The target is a Roadblock/LAMTOR2 domain-containing protein from Archaea.

Target sequence: MIENVVRAYTHLPGVVESWMQKLDGTMIAPSRDGVNGVRSWTTAERLARESGLGQLQEWWIESDQGAVIASKTGDDSLLWLKTDSPRRLGRCAHEVRRTRSDLANLLR

Starting nanobody, numbered sequentially along the chain: QLQLVESGGGLVQAGGSMRLSCAASGSSDSSFMGWHRQAPGKQRELVAAILVAYTKYDDSVKGRFTISRDNTKNTVYLQMNSLKVEDTAVYYCARIRGNPDDPDYWGQGTQVTVSS

Modelled complex:
């Protein structure tokens, strides 16, 4: 079930990939091989703490070819979305925020 | 306050079609929604769920019922085709938090009666 729910994020406009992984690097819901994003999360988490922002909840990279959104889901998991356009980042982030608590409950 | 308002129920001939709507208002921001039904003398049971865009159906309604969502209207639909007398029940819209079989909020329900 979790794999199908995570894959369904690709039905959002502009989302071309979605995956979920644990902070230890274990893939929970790959669409294929999955991209290990844990190092980039850890770097962003350190930056957030050093900047006095507390715990990292989500992190975005916006580039000219698209965007990546990473969101903490539950205690030890990350949801990742990759888009093909930076213009859809806000909508994707809204949907992630709206659904991550329910997604975390499904992981249990 | 979350409110779920069902509409579209009523009387229909066997073989007919009907669409139920569930309008959500207040703080309903979950993408996990579903429909349950309770036939006379039976327990409330899952009919269909939509989890983000993933859809799940009870085996008894697969191929006949379709759950869908319009996020711009905060509305979830249940399209019911090829209705049978055994589909007669009160249909409840539900908010799901995690497990589709264990919703945490219910609408008032709408009666669907299928006559032969």
């Amino acid at each position: 079930m979790i794999e199908n729910v995570v894959r369904a994020y690709t039905h959002l406009p502009g989302v071309v990939e979605s995956w979920m992984q644990k902070l230890d690097g274990t893939m929970i819901a790959p669409s294929r091989d999955g991209v290990n994003g844990v190092r980039s999360w850890t770097t962003a988490e350190r930056l957030a703490r050093e900047s006095g922002l507390g715990q990292l909840q989500e992190w975005w990279i916006e580039s000219d070819q698209g965007a990546v959104i990473a969101s903490k889901t539950g205690d030890d998991s990350l949801l990742w979305l990759k888009t093909d356009s930076p213009r859809r980042l806000g909508r994707c982030a809204h949907e992630v925020r709206r659904t991550r608590s329910d997604l975390a409950n499904l992981l249990r | 306050q979350l409110q779920l308002v069902e509409s579209g129920g009523g009387l229909v001939q066997a073989g007919g079609s009907m669409r139920l709507s569930c309008a959500a208002s207040g703080s309903s921001d979950s993408s996990f929604m579903g429909w349950h039904r309770q036939a006379p003398g039976k327990q409330r049971e899952l009919v269909a769920a939509i989890l983000v865009a993933y859809t799940k159906y009870d085996d008894s309604v697969k191929g006949r019922f379709t759950i869908s969502r319009d996020n711009t209207k905060n509305t979830v639909y249940l399209q019911m085709n090829s209705l049978k007398v055994e589909d007669t029940a009160v249909y409840y819209c539900a908010r799901i938090r995690g497990n589709p079989d264990d919703p945490d909020y219910w609408g008032q329900g709408t009666q669907v009666t299928v006559s032969s």

All structures here are computed models, and all binding outcomes are predictions rather than measurements.

## Mutant 1

What happens when the starting nanobody, the initial template, takes Phe32 to Asn in CDR1 and Arg97 to Gln in CDR3?

Predicted affinity is much lower, so the template stays. Phe32 rests against target Asp102, while Arg97 grazes target Ser101, Asp102 and Asn105. The mutant cannot be placed reliably, and losing either the aromatic ring or the positive charge could be responsible.

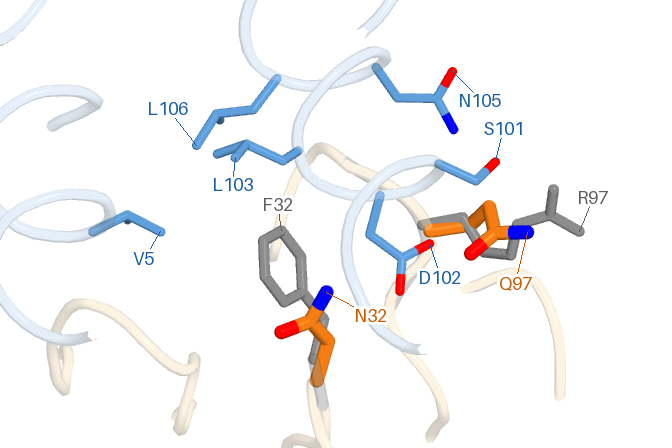
Phe32 to Asn and Arg97 to Gln are overlaid on the template's pose, with old side chains gray, new ones orange and target residues, including Asp102 and Asn105, blue. These views use one predicted model apiece and draw its polar contacts as dashes; the text follows the consensus of the predictions, so the two can differ.

## Mutant 2

How does the binder fare with Ser30 to Tyr in CDR1 and Arg97 to Thr?

It underperforms the template in silico. Ser30 lightly touches target Arg98 and Asp102, and no dependable model shows where the bulkier tyrosine goes. Threonine lacks arginine's reach and charge, which may cost an attraction to target Asp102.

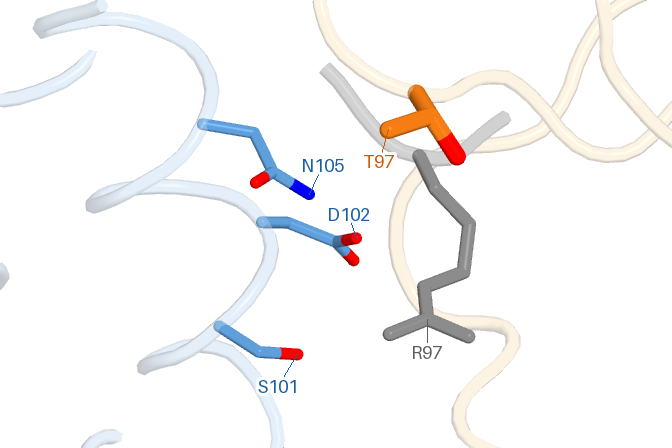
Arg97 to Thr is shown with target Ser101, Asp102 and Asn105.

## Mutant 3

What follows from Ser31 to Arg in CDR1 together with Arg97 to Ser?

The modelled interaction gets much weaker. Ser31 lies against target Thr99, and an arginine there might be repelled by neighbouring target Arg98. The mutant's placement is uncertain, however, and CDR3 also loses its arginine.

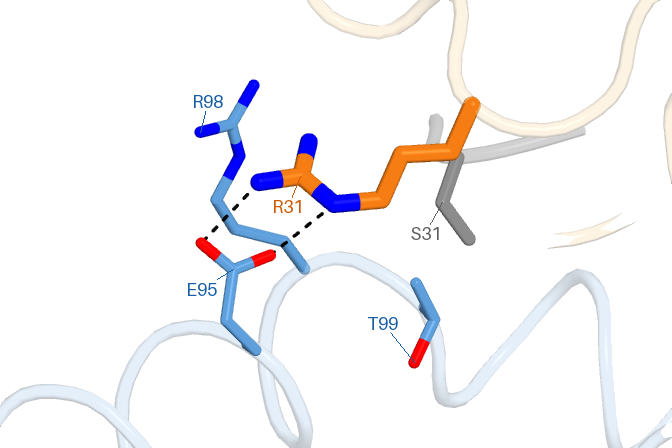
Ser31 to Arg appears with target Glu95, Arg98 and Thr99.

## Mutant 4

What is the effect of Tyr54 to Phe in CDR2 plus Arg97 to Glu?

Predicted affinity falls sharply, and no convincing complex emerges. Tyr54 leans on Asn4 and Val5 in the target's N-terminal helix. Phenylalanine keeps the ring but drops the hydroxyl, while glutamate may bring an unfavorable negative charge toward target Asp102.

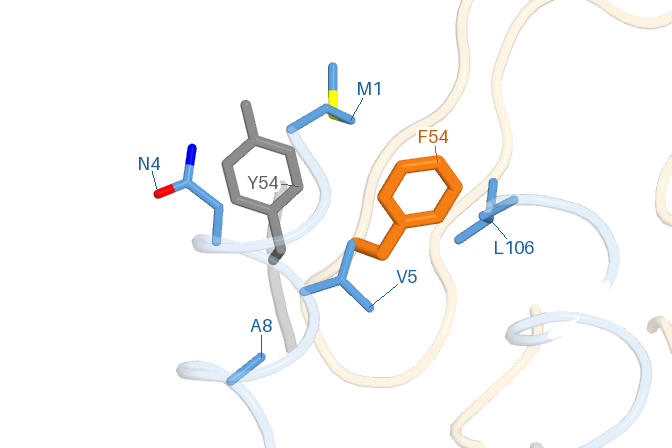
Tyr54 to Phe is drawn with target Asn4, Val5 and Ala8.

## Mutant 5

How do Asp29 to Tyr in CDR1 and Val52 to Ile in CDR2 change the prediction?

Predicted affinity is higher, and this mutant becomes the template. Asp29 skims target Arg98, whereas Tyr29 makes no lasting contact. Ile52 meets the same target residues as valine, Ala8, Tyr9 and Thr99, and its extra carbon may fill this largely nonpolar patch better. Elsewhere, binder Ser31 loosens from target Thr99, and the binder's framework Arg69 no longer sits near the like charge of target Arg98. Neither mutation can be credited alone.

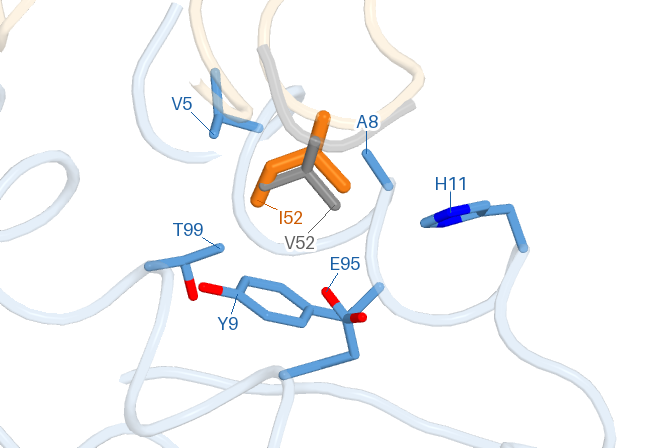
Val52 to Ile is shown with target Ala8, Tyr9 and Thr99.

## Mutant 6

What comes of Ala53 to Asn in CDR2 with Arg97 to Tyr?

The modelled interaction gets weaker. Ala53 sits against target His11, but asparagine only brushes that residue and target Ala8. In this template Arg97 forms a salt bridge with target Asp102, which tyrosine trades for hydrogen bonds to target Asn105 and Arg108. Binder Ser30 also loses its hydrogen bond to that aspartate, so the new bonds may not repay the losses.

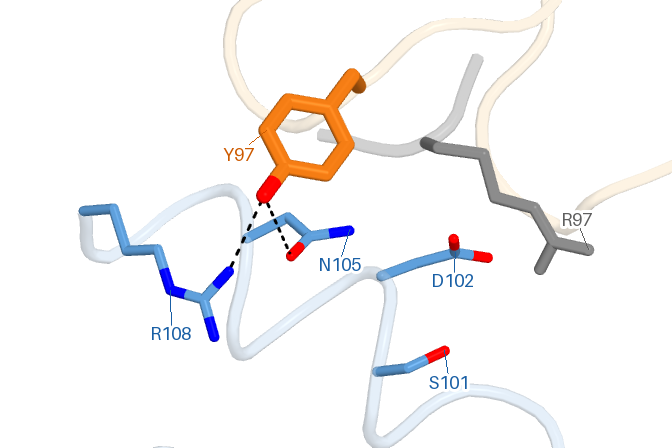
Arg97 to Tyr appears with target Asp102, Asn105 and Arg108.

## Mutant 7

How does the binder respond to Ile52 to Gln and Tyr54 to Leu?

It underperforms badly in silico, with no trustworthy binding geometry. Glutamine's polar amide probably suits the patch at target Ala8 and Tyr9 less well than isoleucine does. Leucine also removes the flat ring that covers target Asn4 and Val5.

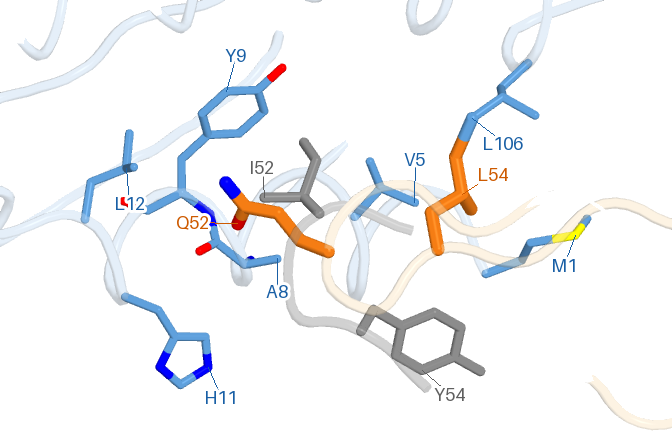
Ile52 to Gln and Tyr54 to Leu are shown with target Val5, Ala8 and Tyr9.

## Mutant 8

What do Ser31 to Tyr and Ala53 to Met do together?

They lower predicted affinity. Where serine makes only light contact, Tyr31 lies along target Arg98, Thr99 and Asp102 and adds hydrogen bonds. Met53 reaches target Ala8, Tyr9 and Leu12. However, binder Phe32 leaves target Val5, Ile52 leaves target Ala8, and Arg97 loses its salt bridge. The added bulk seems to gain local contacts at the expense of the wider fit.

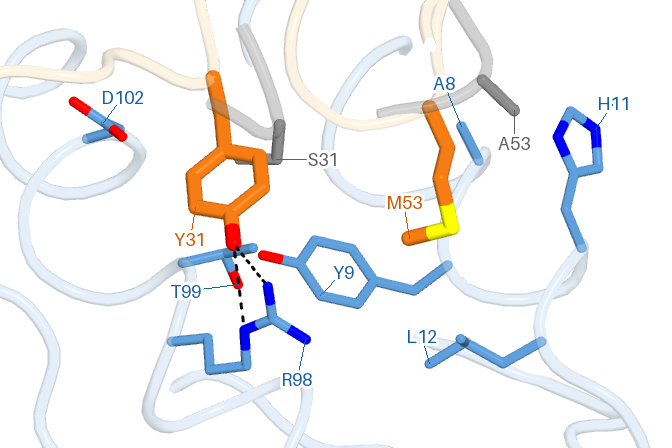
Ser31 to Tyr and Ala53 to Met are drawn with target Ala8, Tyr9, Leu12, Arg98 and Asp102.

## Mutant 9

Where do Phe32 to Leu in CDR1 and Pro103 to Ala in CDR3 leave the design?

Its modelled interaction gets far weaker. Phe32 spans target Val5, Asp102 and Leu106 in this template, and leucine no longer reaches the valine. Binder Lys56 parts from target Met1, and the Arg97 salt bridge disappears. Binder position 103 has no stable target contact in either form, though removing proline could loosen the loop.

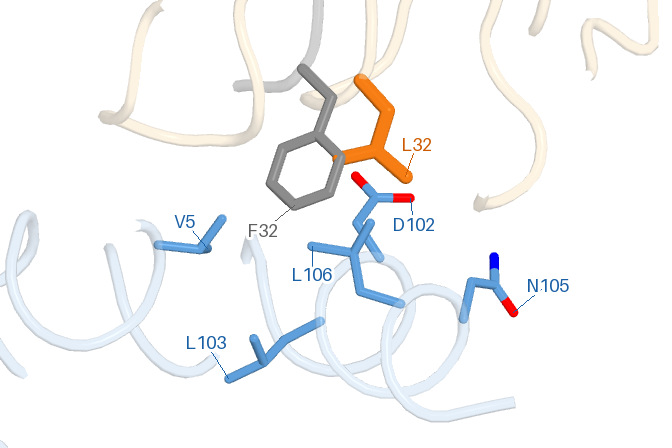
Phe32 to Leu appears with target Val5, Asp102 and Leu106.

## Mutant 10

What results from Phe32 to Thr in CDR1 and Gly98 to His in CDR3?

The mutant outperforms the template in silico and replaces it. Threonine keeps only the ring's contact with target Leu106. Where glycine merely skirts the surface, His98 settles against target Asn105 and Arg108 and hydrogen-bonds to the asparagine's backbone.

Binder Ser31 gains a backbone hydrogen bond to target Asp102 as Ser30 loses its own bond there. Ile52 exchanges target Ala8 for Val5 and Leu103, and Ala53 leaves target His11. The histidine contacts and this resettling plausibly both help, but the mutations' contributions cannot be separated.

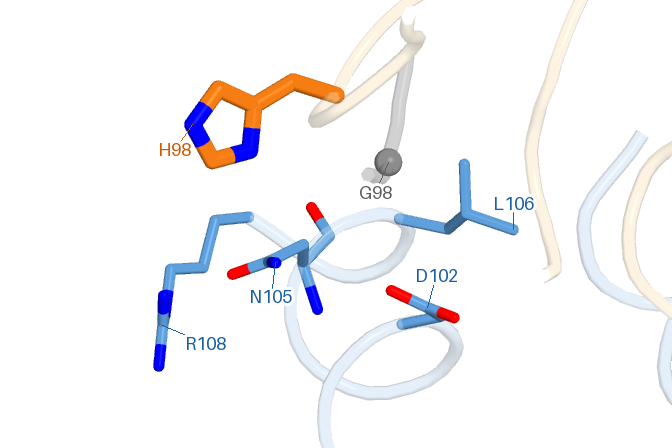
Gly98 to His is shown with target Asn105, Leu106 and Arg108.

## Mutant 11

How does the pairing of Tyr54 to Thr and His98 to Trp perform?

Predicted affinity is much lower. Tyr54 in this template hydrogen-bonds to target Asn4, a reach threonine probably cannot match. Tryptophan may be too large for histidine's place beside target Asn105, although no reliable complex is available to confirm either idea.

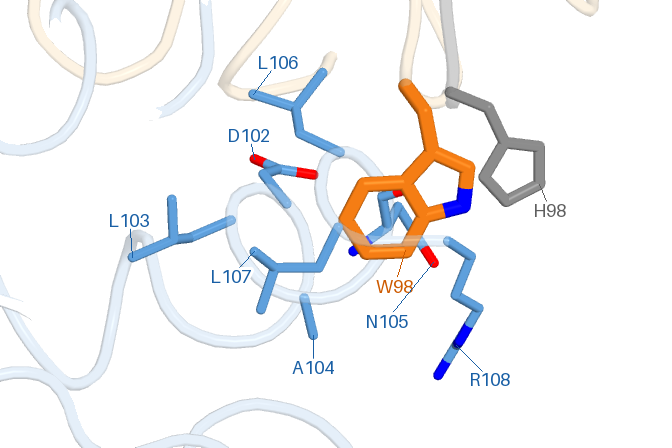
His98 to Trp is overlaid on the template's pose with target Asn105 and Arg108.

## Mutant 12

What if the binder carries Ala53 to Tyr and His98 to Phe?

The modelled interaction weakens greatly, leaving the binder's position unresolved. Ala53 now rests on target Ala8, where tyrosine could crowd the helix. Phenylalanine is aromatic like histidine, but its side chain cannot hydrogen-bond to the backbone of target Asn105.

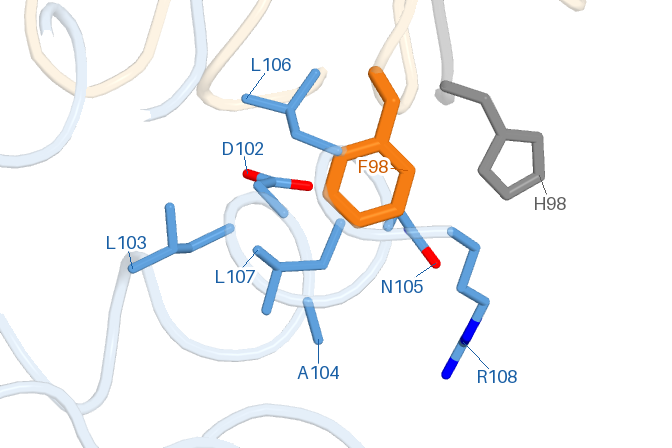
His98 to Phe is superimposed on the template's pose with target Asn105, Leu106 and Arg108.

## Mutant 13

Which way do Ser31 to Lys and Arg97 to Ala move predicted affinity?

They move it lower. Ser31 hydrogen-bonds to target Asp102, whereas lysine touches it without those bonds and brings positive charge near target Arg98. Arg97 here lies against target Asn105, which alanine scarcely reaches, and binder His98 also loses its snug contact there. Repulsion and lost contacts may both contribute.

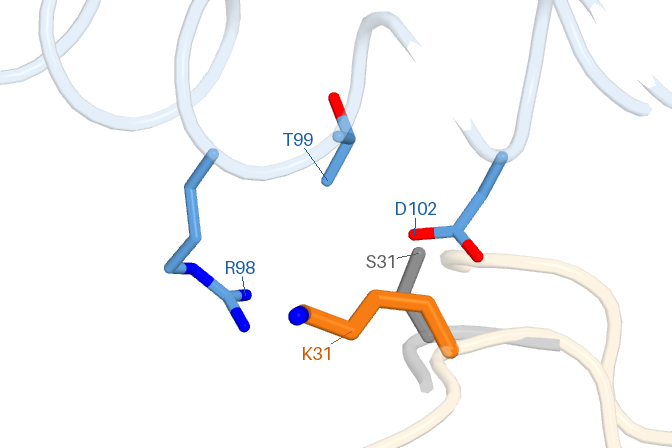
Ser31 to Lys is drawn with target Arg98, Thr99 and Asp102.

## Mutant 14

What is predicted for Thr32 to Tyr combined with Tyr54 to Leu?

The mutant strongly underperforms in silico and has no well-defined binding mode. Tyrosine returns bulk to the site beside target Leu106, perhaps disturbing the fit adopted with Thr32 and His98. Leucine cannot supply Tyr54's hydrogen bond to target Asn4.

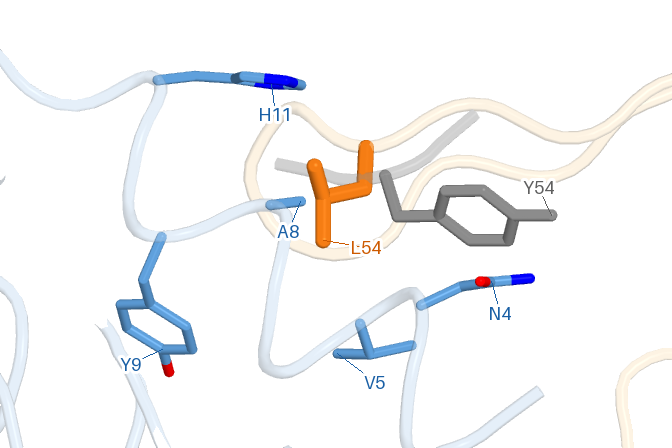
Tyr54 to Leu is overlaid on the template's pose with target Asn4, Val5 and Ala8.

## Mutant 15

How do Tyr54 to Phe in CDR2 and Ile96 to Leu in CDR3 affect the design?

Predicted affinity drops steeply. Ile96 only grazes target Leu106, so the missing tyrosine hydroxyl near target Asn4 is a tempting explanation. Yet leucine's different branching could alter CDR3, and the mutant's model is too uncertain to decide.

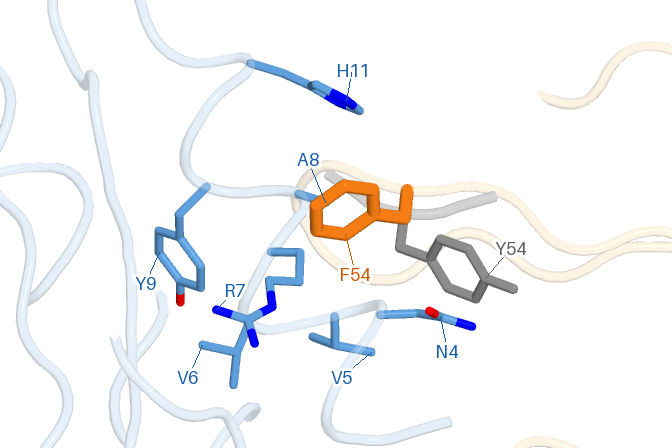
Tyr54 to Phe is set on the template's pose with target Asn4, Val5 and Ala8.

## Mutant 16

What happens with Leu51 to Ile in CDR2 and Arg97 to Ile?

The modelled interaction gets much weaker. Ile51 keeps leucine's contacts with target Met1 and Val5 and adds Leu106, while Ile97 still meets target Asn105. Binder Thr32 loses target Leu106, and His98 loses target Arg108. These modest shifts do not readily explain so large a drop.

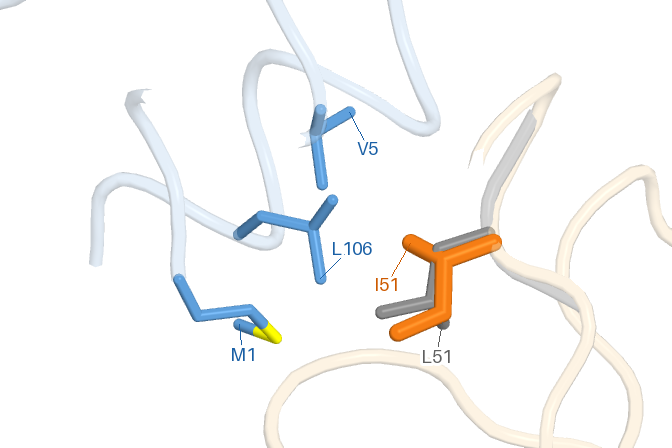
Leu51 to Ile appears with target Met1, Val5 and Leu106.

## Mutant 17

How does a mutant with Ala53 to Val and Ile96 to Leu compare with the template?

It underperforms by a wide margin in silico, and its contacts cannot be assigned. Branched valine may be too bulky against target Ala8, consistent with the other enlargements of Ala53. The leucine, also present in mutant 15, could equally be responsible.

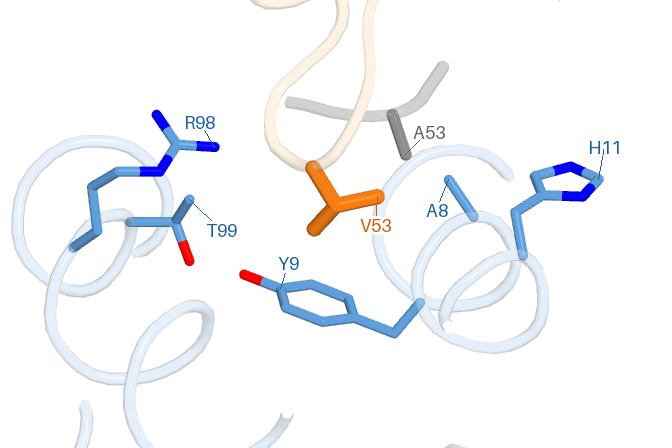
Ala53 to Val is shown with target Ala8, Tyr9 and His11.

## Mutant 18

What is the outcome of Tyr54 to Thr alongside His98 to Gln?

Predicted affinity is far lower, with no settled arrangement on the target. Both replacements can form hydrogen bonds, but they lack the rings that lie against target Asn4 and Val5, and Asn105 and Arg108, respectively. Shape and reach may therefore matter alongside polarity.

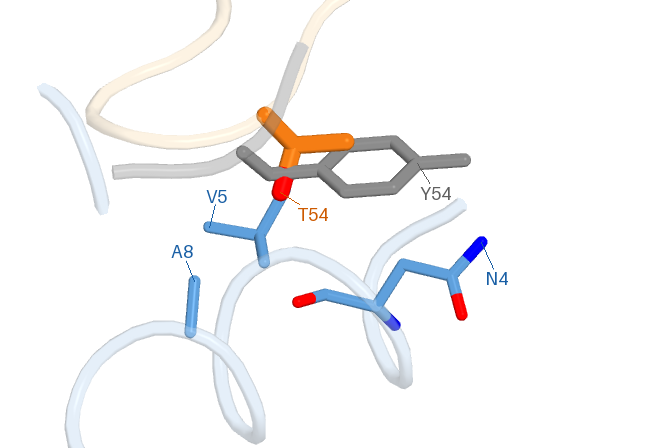
Tyr54 to Thr is drawn with target Asn4, Val5 and Ala8.

## Mutant 19

What do Leu51 to Tyr and Tyr54 to Ser produce?

They give a much weaker modelled interaction and no credible placement. Tyrosine may overfill leucine's site against target Met1 and Val5, while serine is probably too short to replace Tyr54's contacts with target Asn4 and Val5.

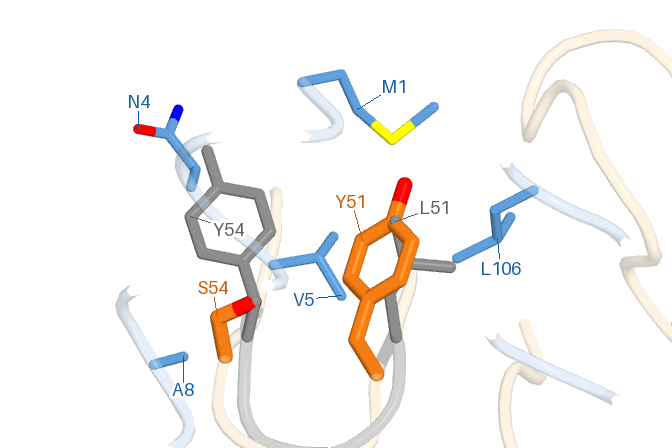
Leu51 to Tyr and Tyr54 to Ser are overlaid on the template's pose with target Met1, Asn4 and Val5.

## What the predictions favor

The best design is mutant 10, which carries Asp29 to Tyr, Phe32 to Thr, Val52 to Ile and Gly98 to His. Its predicted affinity is far higher than the starting nanobody's, and its interface is modelled with confidence.

Final sequence: QLQLVESGGGLVQAGGSMRLSCAASGSSYSSTMGWHRQAPGKQRELVAAILIAYTKYDDSVKGRFTISRDNTKNTVYLQMNSLKVEDTAVYYCARIRHNPDDPDYWGQGTQVTVSS

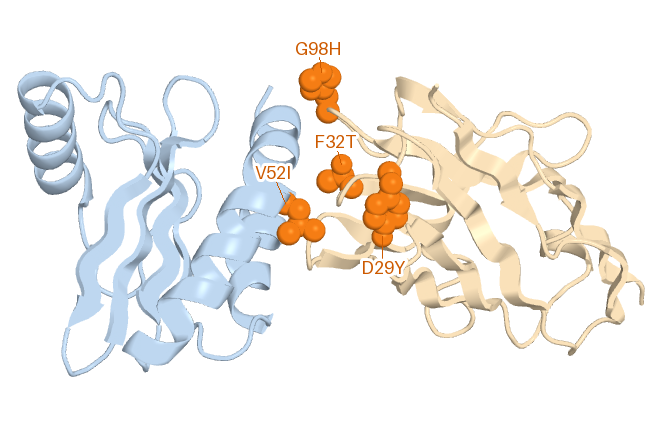
The final complex shows the target in pale blue and the binder in pale orange, with side chains changed from the start as orange spheres.

Because the mutations come in pairs, preferences at single positions are inferences. In CDR2, the predictions favor aliphatic side chains on the target's nonpolar surface: Leu51 against target Met1 and Val5, and Ile52 among target Val5, Tyr9, Thr99 and Leu103. Beside them, they favor a small Ala53 at target Ala8, and Tyr54 with both ring and hydroxyl at target Asn4.

Toward the target's C-terminus, they favor small polar residues in CDR1, with Ser31 bonding to target Asp102 and Thr32 touching target Leu106, the latter tested only alongside His98. In CDR3, they favor Arg97 against target Asn105, and His98 as a compact ring that bonds to that residue's backbone and reaches target Arg108.

The predictions argue against replacing binder Leu51, Tyr54, Arg97 or His98, enlarging Ala53, making position 52 polar, or putting positive charge at position 31 near target Arg98. They also disfavor added bulk that wins new contacts while displacing existing ones.